The target was a DUF2384 domain-containing protein from an Actinomycetota bacterium.

Target sequence: MSTHADDAVATALADLDMLDDERVLQVVEGLLTRRVSPERSRWLSLILRSAMREESEVASVAGDPRLVMSQVNLMRRDALLRSQAHRAVLDEPLLDSRGVADALGLGVANPREAASDLRRRGSVVGVRQGNRYLFPAFQFDLISQRVHPVVAEINAQLGAADDPWGIASWWVSASTRIGGTSPKDLVGADRDDDLRELASCVTD

Starting nanobody, numbered sequentially along the chain: EVQLVESGGGLVQAGESLRLSCAASGSTGSFDQAGWYRQPPGKQREGVAAIIKDGVTSYAESVKGRFAISKANAKNTVYLQMNSLRPEDTAVYYCKVRRGSSIYWGQGTQVTVSS

The two are predicted to dock like this:
Amino acid sequence: MSTHADDAVATALADLDMLDDERVLQVVEGLLTRRVSPERSRWLSLILRSAMREESEVASVAGDPRLVMSQVNLMRRDALLRSQAHRAVLDEPLLDSRGVADALGLGVANPREAASDLRRRGSVVGVRQGNRYLFPAFQFDLISQRVHPVVAEINAQLGAADDPWGIASWWVSASTRIGGTSPKDLVGADRDDDLRELASCVTD
Amino acid sequence: EVQLVESGGGLVQAGESLRLSCAASGSTGSFDQAGWYRQPPGKQREGVAAIIKDGVTSYAESVKGRFAISKANAKNTVYLQMNSLRPEDTAVYYCKVRRGSSIYWGQGTQVTVSS
Repeated sequence: MSTHADDAVATALADLDMLDDERVLQVVEGLLTRRVSPERSRWLSLILRSAMREESEVASVAGDPRLVMSQVNLMRRDALLRSQAHRAVLDEPLLDSRGVADALGLGVANPREAASDLRRRGSVVGVRQGNRYLFPAFQFDLISQRVHPVVAEINAQLGAADDPWGIASWWVSASTRIGGTSPKDLVGADRDDDLRELASCVTD
Repeated sequence: EVQLVESGGGLVQAGESLRLSCAASGSTGSFDQAGWYRQPPGKQREGVAAIIKDGVTSYAESVKGRFAISKANAKNTVYLQMNSLRPEDTAVYYCKVRRGSSIYWGQGTQVTVSS
């Protein structure tokens, strides 16, 4: 015997079965807008539409809703891992443009220009937070007042100007190839050849 | 005009500690960067530690884990805490301060570590 709530759900599902996929998506997106923040609603809508498109293209292979849910769970896990990686970067000591100029011994009136030049050339990784860039401090040799040469080399090799969050995350994340330490921990430790080897594994 | 006065050097045995101080006289205590350098007997001057206004530090590999640079903003003073000293740490230690385009050096303080 169904409950009053189960009857309402069954009726709603039957009504939705009369709609094409686009209209069903619009109904679900409308419900999300009412129940979660605008940013979360937009993110969930993108994931849902991506999953429905993949289902349409591979449905003949599986025909199985459990495969669709498995892909959604993989996408959720991937998004969580990226968020954790961004947090790890933001937990590092970070410099703004003035701090970069101070680290490099520059007495410049426009420290934003100096830091931006290094970032755009790919010599240092800088991540965007709001309307400013923040630069992980490990990149700078305060004693020599320069970017560590191996850091500039590897950042350029890995494309830090094009993927600042990905490259920053690579620097700070633990690697099993070096016993669970992170690449940034080898900077300034006479381990430049080990760093180059690790970077070559990223590019293949 | 800024004048730097180092103190805290001396003779110690290996394994002991010393704390160097570098007091800046003159105008502001706001450094863009400060650091310690040393010149071992018969060798070139080498960098030991640096600190910027934000508090970020760098160390030479040979002293990492043993030495700590710090500053006291209200006293316009930079410190070098030297722990687990070794005979190879024997040197004249110099304080360096940057403010804008100006660089100031202290006269140096002798640190001698006997085995």

All structures and binding outcomes here were predicted by computer, not measured.

The first mutant combined Asp54Ser in CDR2 with Arg99Gln in CDR3. The nanobody's Asp54 lay near target Asp96 and Asp102, while Arg99 made no lasting contact. The prediction placed the pair above the starting design, and this became the parent sequence. Ser54 grazed target Leu95, Gln99 stayed out of contact, and the nanobody's Arg98 lost a hydrogen bond to the target Gly105 backbone. Relief of repulsion between acidic side chains was a plausible cause, although neither edit was tested alone.

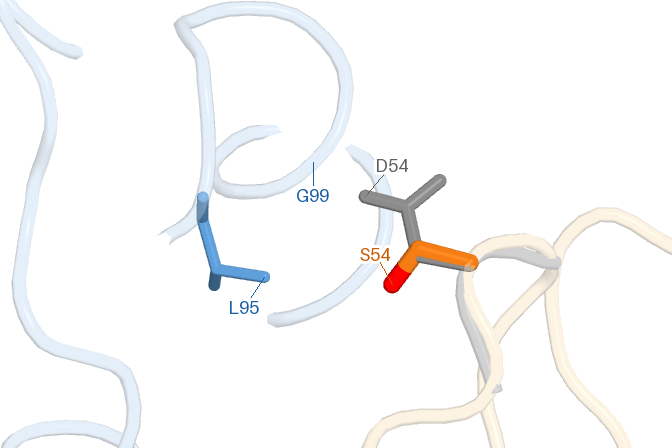
Asp54Ser beside target Leu95 and Gly99, with the old side chain gray, the new one orange and target residues blue. The close-ups each come from a single predicted structure, whose polar contacts are dashed; some don't hold up in repeat predictions, and the text doesn't count them.

Ile51Leu and Arg98His altered a CDR2 residue that brushed target Leu142 and a CDR3 residue that rested against target Gly105. The mutant's predicted affinity stayed about level with the parent sequence, which was retained. Leu51 remained peripheral, and His98 hydrogen-bonded to target Gln145. The nanobody's Gln33 switched its backbone partner from target Leu142 to Ala103. The exchanged contacts appeared to be of similar value.

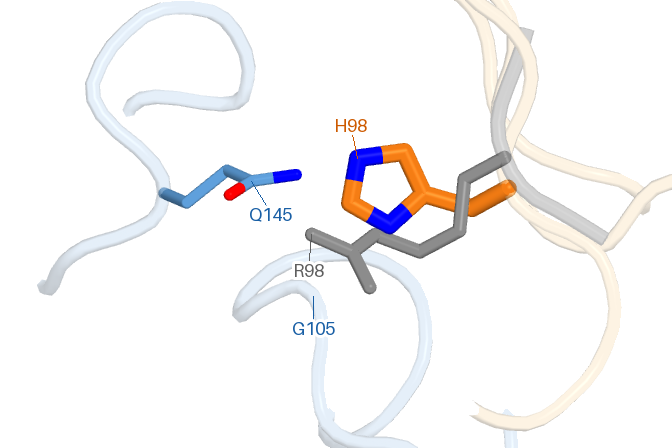
Arg98His with target Gly105 and Gln145.

Asp32Phe, Ile51Tyr and Ile52Arg came next. Asp32, in CDR1, sat near the like charge of target Asp102, Ile51 grazed target Leu142, and Ile52 packed against target Leu95, Asp102 and Leu142. The model indicated severely impaired binding, and the edits were dropped. No reliable pose emerged. A long, charged arginine may have fitted poorly between the target leucines, but either new aromatic ring could also have contributed.

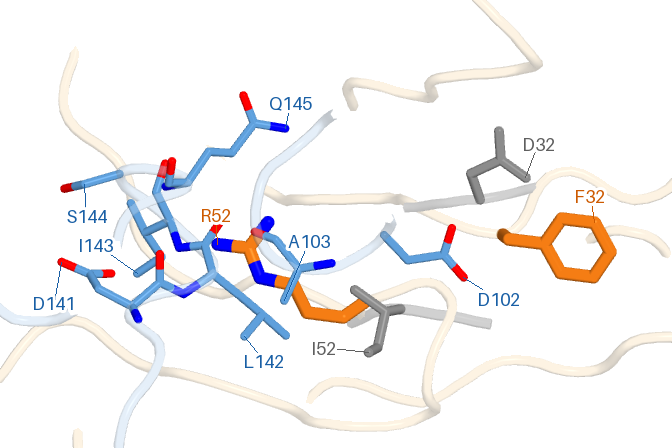
Ile52Arg and Asp32Phe laid onto the parent's pose, near target Asp102, Ala103 and Asp141 through Gln145.

Lys53Ser shortened a CDR2 side chain that only just reached target Asp102. Its predicted binding ranked alongside the parent sequence, so Lys53 stayed. Ser53 hydrogen-bonded to Asp102, and the nanobody's Arg98 regained its bond to the target Gly105 backbone. Such bonds may yield little when they merely replace bonds to water.

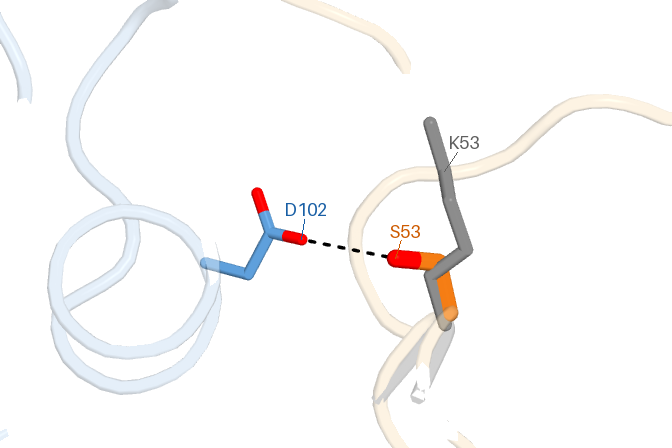
Lys53Ser with target Asp102.

Another mutant joined Gln33Tyr, Lys53Phe and Ser58Leu. Gln33 in CDR1 and Ser58 in CDR2 both hydrogen-bonded to the target Leu142 backbone. Gln33 also bonded to and lay against target Gln145, Ser58 rested on Leu142, and Lys53 skimmed target Asp102. Predicted affinity sank far below that of the parent sequence, and the mutant was discarded.

Tyr33 kept the backbone bond but not the bond to Gln145, while Phe53 made only glancing contacts. Leu58 gave up its hydrogen bond and pressed against target Asp141, Leu142 and Ile143. The nanobody's Ala50 lost its packing with Ile143, although its Asp32 gained a salt bridge to target Arg98. Added bulk at 33 or 58 may have disturbed the fit along this target loop.

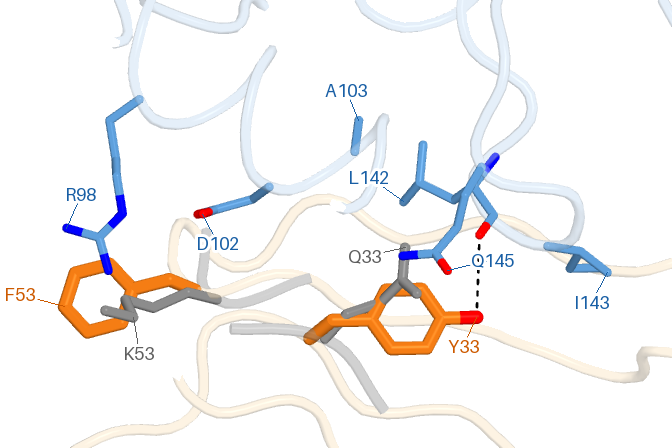
Gln33Tyr and Lys53Phe among target Arg98, Asp102, Ala103, Leu142, Ile143 and Gln145.

Asp32Pro and Tyr59Asn replaced the acid near target Asp102 and a CDR2 residue that lightly touched target Ile143. Modelled binding was essentially unaltered, and neither edit was kept. Both new residues made only faint contact with the same partners. Removing this like charge brought no evident benefit, perhaps because position 32 lay at the edge of the interface.

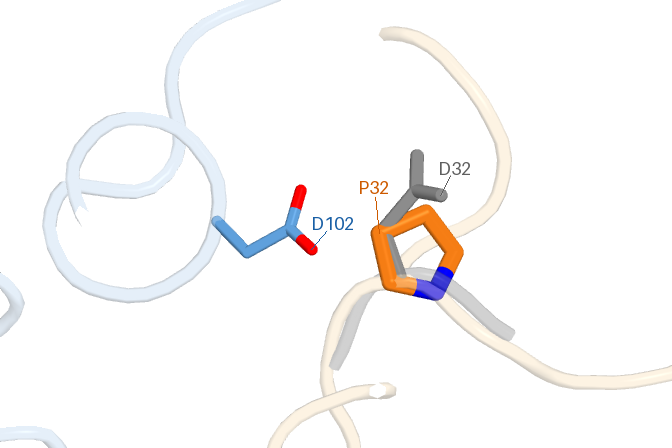
Asp32Pro beside target Asp102.

Ala50Tyr and Arg98Tyr introduced two aromatic rings. Ala50, in CDR2, fitted against target Leu142 and Ile143, and Arg98 lay on target Gly105. The calculation put this mutant far beneath the parent sequence, which stood. The model found no convincing pose. A site that suited alanine may have had no room for tyrosine, though the two edits were not separated.

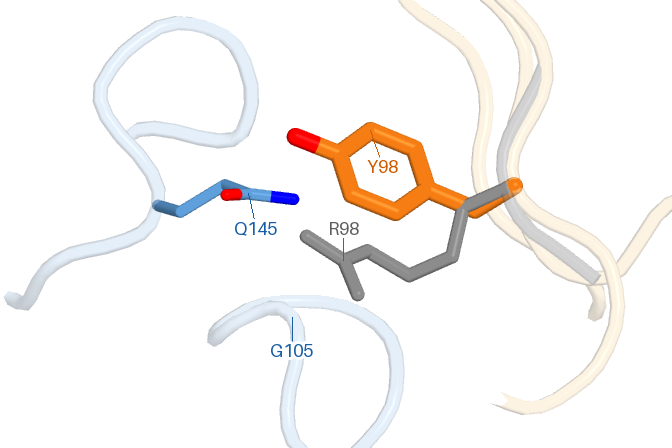
Arg98Tyr laid onto the parent's pose, with target Gly105 and Gln145.

Lys53Phe was then tried alone, again replacing the lysine that skimmed target Asp102. Its affinity was predicted to remain level with the parent sequence, and it was not adopted. Phe53 hardly touched Asp102 either. Position 53 thus seemed permissive, which pointed to Gln33Tyr or Ser58Leu as the likelier trouble in the earlier triple mutant.

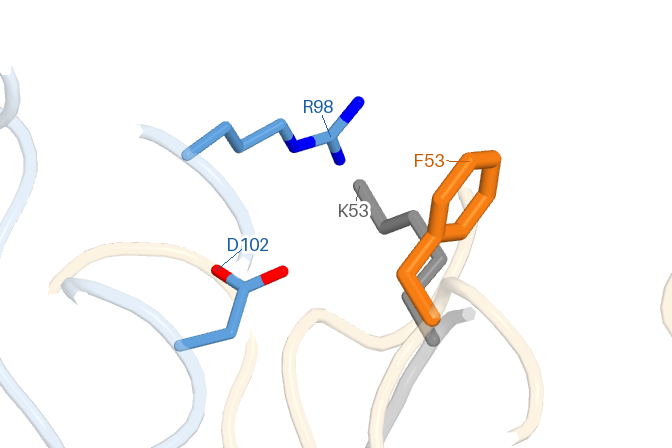
Lys53Phe near target Arg98 and Asp102.

Ser54Glu, Val56Thr and Arg98Val were made together. Ser54 grazed target Leu95, Val56 in CDR2 packed against target Leu95 and Ala137, and Arg98 rested on target Gly105. The model predicted greatly weakened binding, and the set was rejected. No dependable pose was obtained. Glutamate restored a negative charge at 54, threonine put a hydroxyl into a nonpolar contact, and valine shortened the reach of 98, so any of them could have been costly.

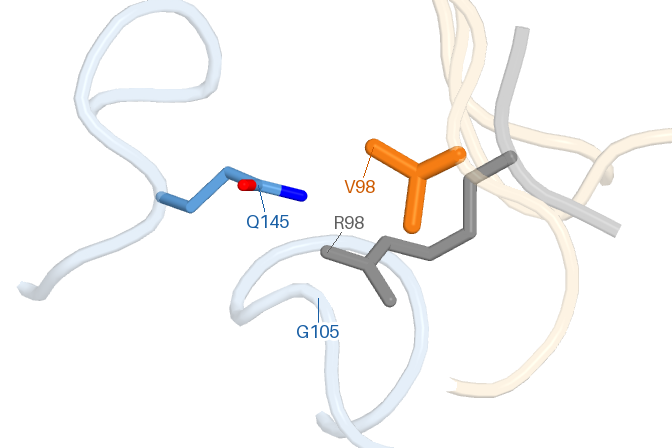
Arg98Val with target Gly105 and Gln145.

The next mutant carried Ile52Asp, Ser54Ala and Arg98Lys. Ile52 packed against target Leu95, Asp102 and Leu142, Ser54 brushed Leu95, and Arg98 met target Gly105. In the prediction it fell well below the parent sequence and was set aside. Its pose was too uncertain to assign contacts. Ile52Asp was the chief suspect, since it would place a negative charge among leucines and beside another acid.

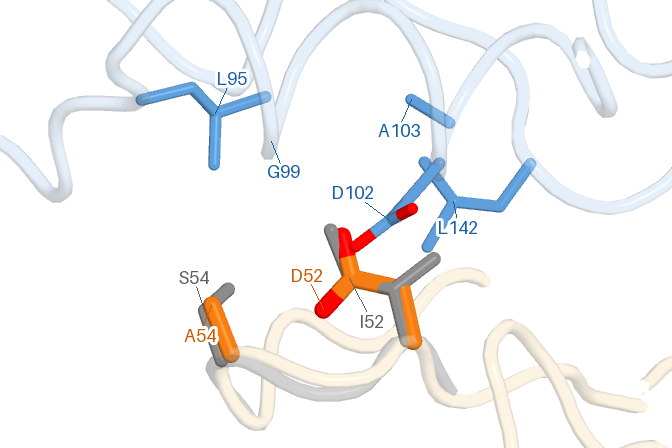
Ile52Asp and Ser54Ala laid onto the parent's pose, with target Leu95, Gly99, Asp102, Ala103 and Leu142.

Ile52Val removed a single methylene group from the side chain that contacted target Leu95, Asp102 and Leu142. Predicted affinity dropped far below that of the parent sequence, and isoleucine was kept. Val52 still met Asp102 and Leu142 but no longer packed against Leu95. So large a penalty for so small an edit suggested that this site needed to be filled closely, and that nonpolar character alone was insufficient.

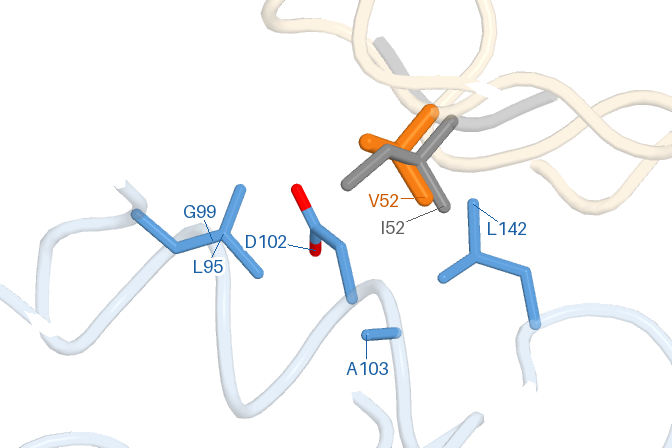
Ile52Val among target Leu95, Gly99, Asp102, Ala103 and Leu142.

Arg98Gln put a neutral amide in place of the arginine lying on target Gly105. The model indicated improved binding, and this mutant became the parent sequence. Gln98 hydrogen-bonded to both the Gly105 backbone and target Gln145. The nanobody's Gln33 again left the target Leu142 backbone for that of Ala103. His98 had bonded to Gln145 without a net gain, so glutamine's length and flexibility, which let it reach both partners, probably helped.

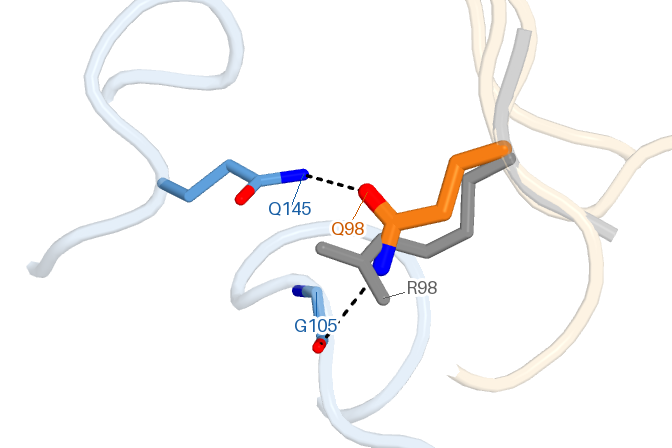
Arg98Gln with target Gly105 and Gln145.

Thr57Asp, Ser58Arg and Gln98Asn followed. Thr57, in CDR2, grazed target Leu142, Ser58 lay against that residue and bonded to its backbone, and Gln98 bridged target Gly105 and Gln145. Computed binding ranked far below the parent sequence, and none of the edits was retained.

Asp57 stayed marginal, while Arg58 bonded instead to the target Ala137 backbone and packed against Ala137 and Leu142. The shorter Asn98 held only Gln145. The nanobody's Ile52 gained packing with target Leu95, but framework Glu61 lost its contact with target Ala189. Bulk at 58 had again accompanied a decline, though the other edits could have shared the blame.

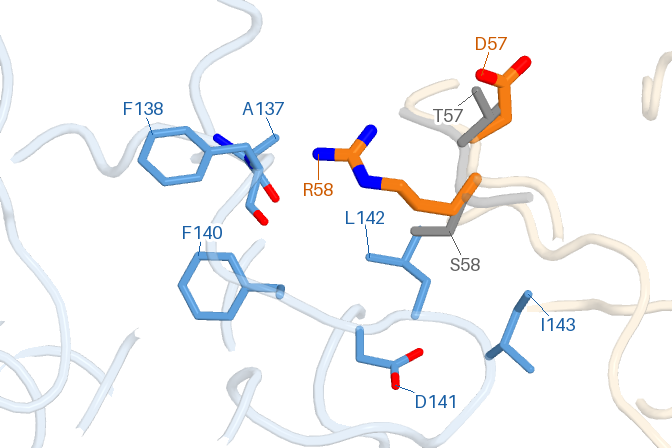
Ser58Arg and Thr57Asp near target Ala137, Phe138 and Phe140 through Ile143.

Ile52Ala, Ser54Arg and Val56Phe all lay in CDR2. In the current parent, Ile52 packed against target Gly99, Asp102 and Leu142, Ser54 skimmed target Leu95, and Val56 met target Leu95 and Ala137. The mutant's expected affinity fell steeply, leaving the parent sequence in place. No trustworthy pose was found. Since even valine had been inadequate at 52, alanine probably left a gap, and the larger residues at 54 and 56 may have added crowding.

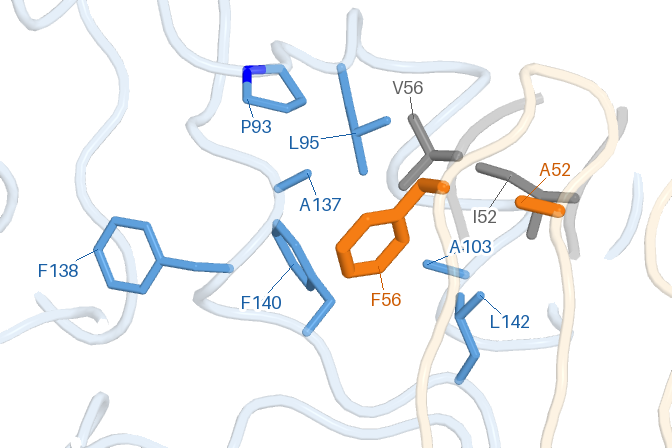
Val56Phe and Ile52Ala with target Pro93, Leu95, Ala103, Ala137, Phe138, Phe140 and Leu142.

Lys96Pro changed a residue at the base of CDR3 that lightly touched target Gln145. The model predicted much poorer binding, and the edit was abandoned. It gave no credible pose, which the loss of such a faint contact did not explain. Proline lacks a backbone amide hydrogen and may have distorted the strand supporting CDR3.

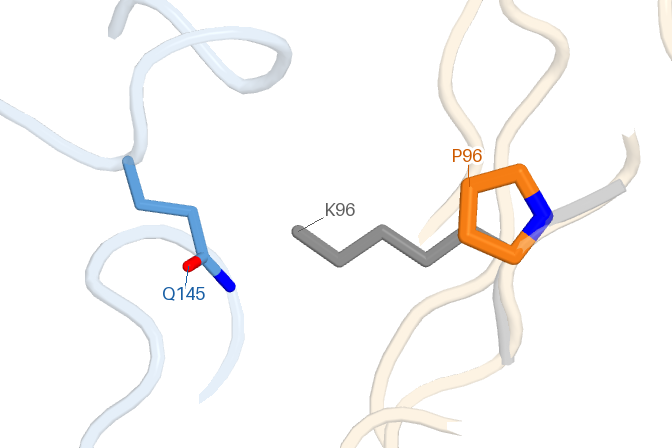
Lys96Pro near target Gln145.

Gln33Leu, Ser58Gly and Ile103Thr spanned all three CDRs. Gln33 now hydrogen-bonded to the backbones of target Asp102 and Ala103, and both bonded to and packed against target Gln145. Ser58 held target Leu142, while Ile103 had no persistent contact. The prediction placed this mutant above the parent sequence, and all three edits were carried forward.

Leu33 kept only the packing against Gln145, Gly58 merely brushed target Leu142 and Ile143, and Thr103 stayed out of contact. The nanobody's Lys96 gained a hydrogen bond to Gln145, while Gln98 lost its bond to target Gly105. With hydrogen bonds lost overall, the contacts did not readily explain the gain. Less bulk at 58 may have allowed a closer fit, but no edit could be credited individually.

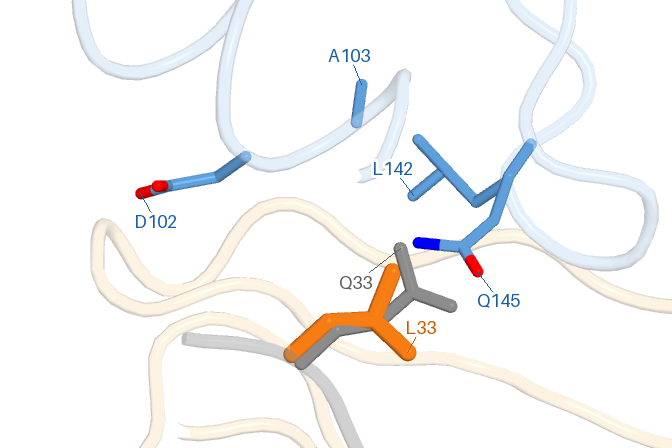
Gln33Leu with target Asp102, Ala103, Leu142 and Gln145.

This mutant was the best overall, carrying Gln33Leu, Asp54Ser, Ser58Gly, Arg98Gln, Arg99Gln and Ile103Thr. It had a confidently modelled interface and was predicted to bind far better than the starting nanobody.

Final sequence: EVQLVESGGGLVQAGESLRLSCAASGSTGSFDLAGWYRQPPGKQREGVAAIIKSGVTGYAESVKGRFAISKANAKNTVYLQMNSLRPEDTAVYYCKVQQGSSTYWGQGTQVTVSS

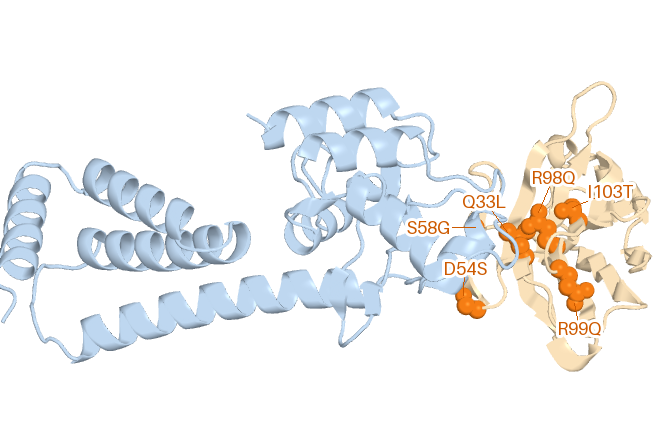
The whole final complex, with the target pale blue, the nanobody pale orange and side chains that differ from the start as orange spheres.

The predictions favored a closely fitted nonpolar CDR2 surface: small Ala50 against target Leu142 and Ile143, Ile52 against target Gly99, Asp102 and Leu142, and Val56 against target Leu95. In the framework, Tyr37 packed against Ile143 and hydrogen-bonded to its backbone, while Glu61 rested on target Ala189. Around target Gln145, the favored arrangement was leucine at 33 for packing, with lysine at 96 and glutamine at 98 for hydrogen bonding. Small, uncharged residues suited 54 and 58, while 53 tolerated varied side chains.

The clearest things to avoid were shortening Ile52 and placing proline at 96, each strongly disfavored on its own. On the weaker evidence of combined edits, the predictions also discouraged charge at 52, acid at 54, and bulky side chains at 50, 56 and 58.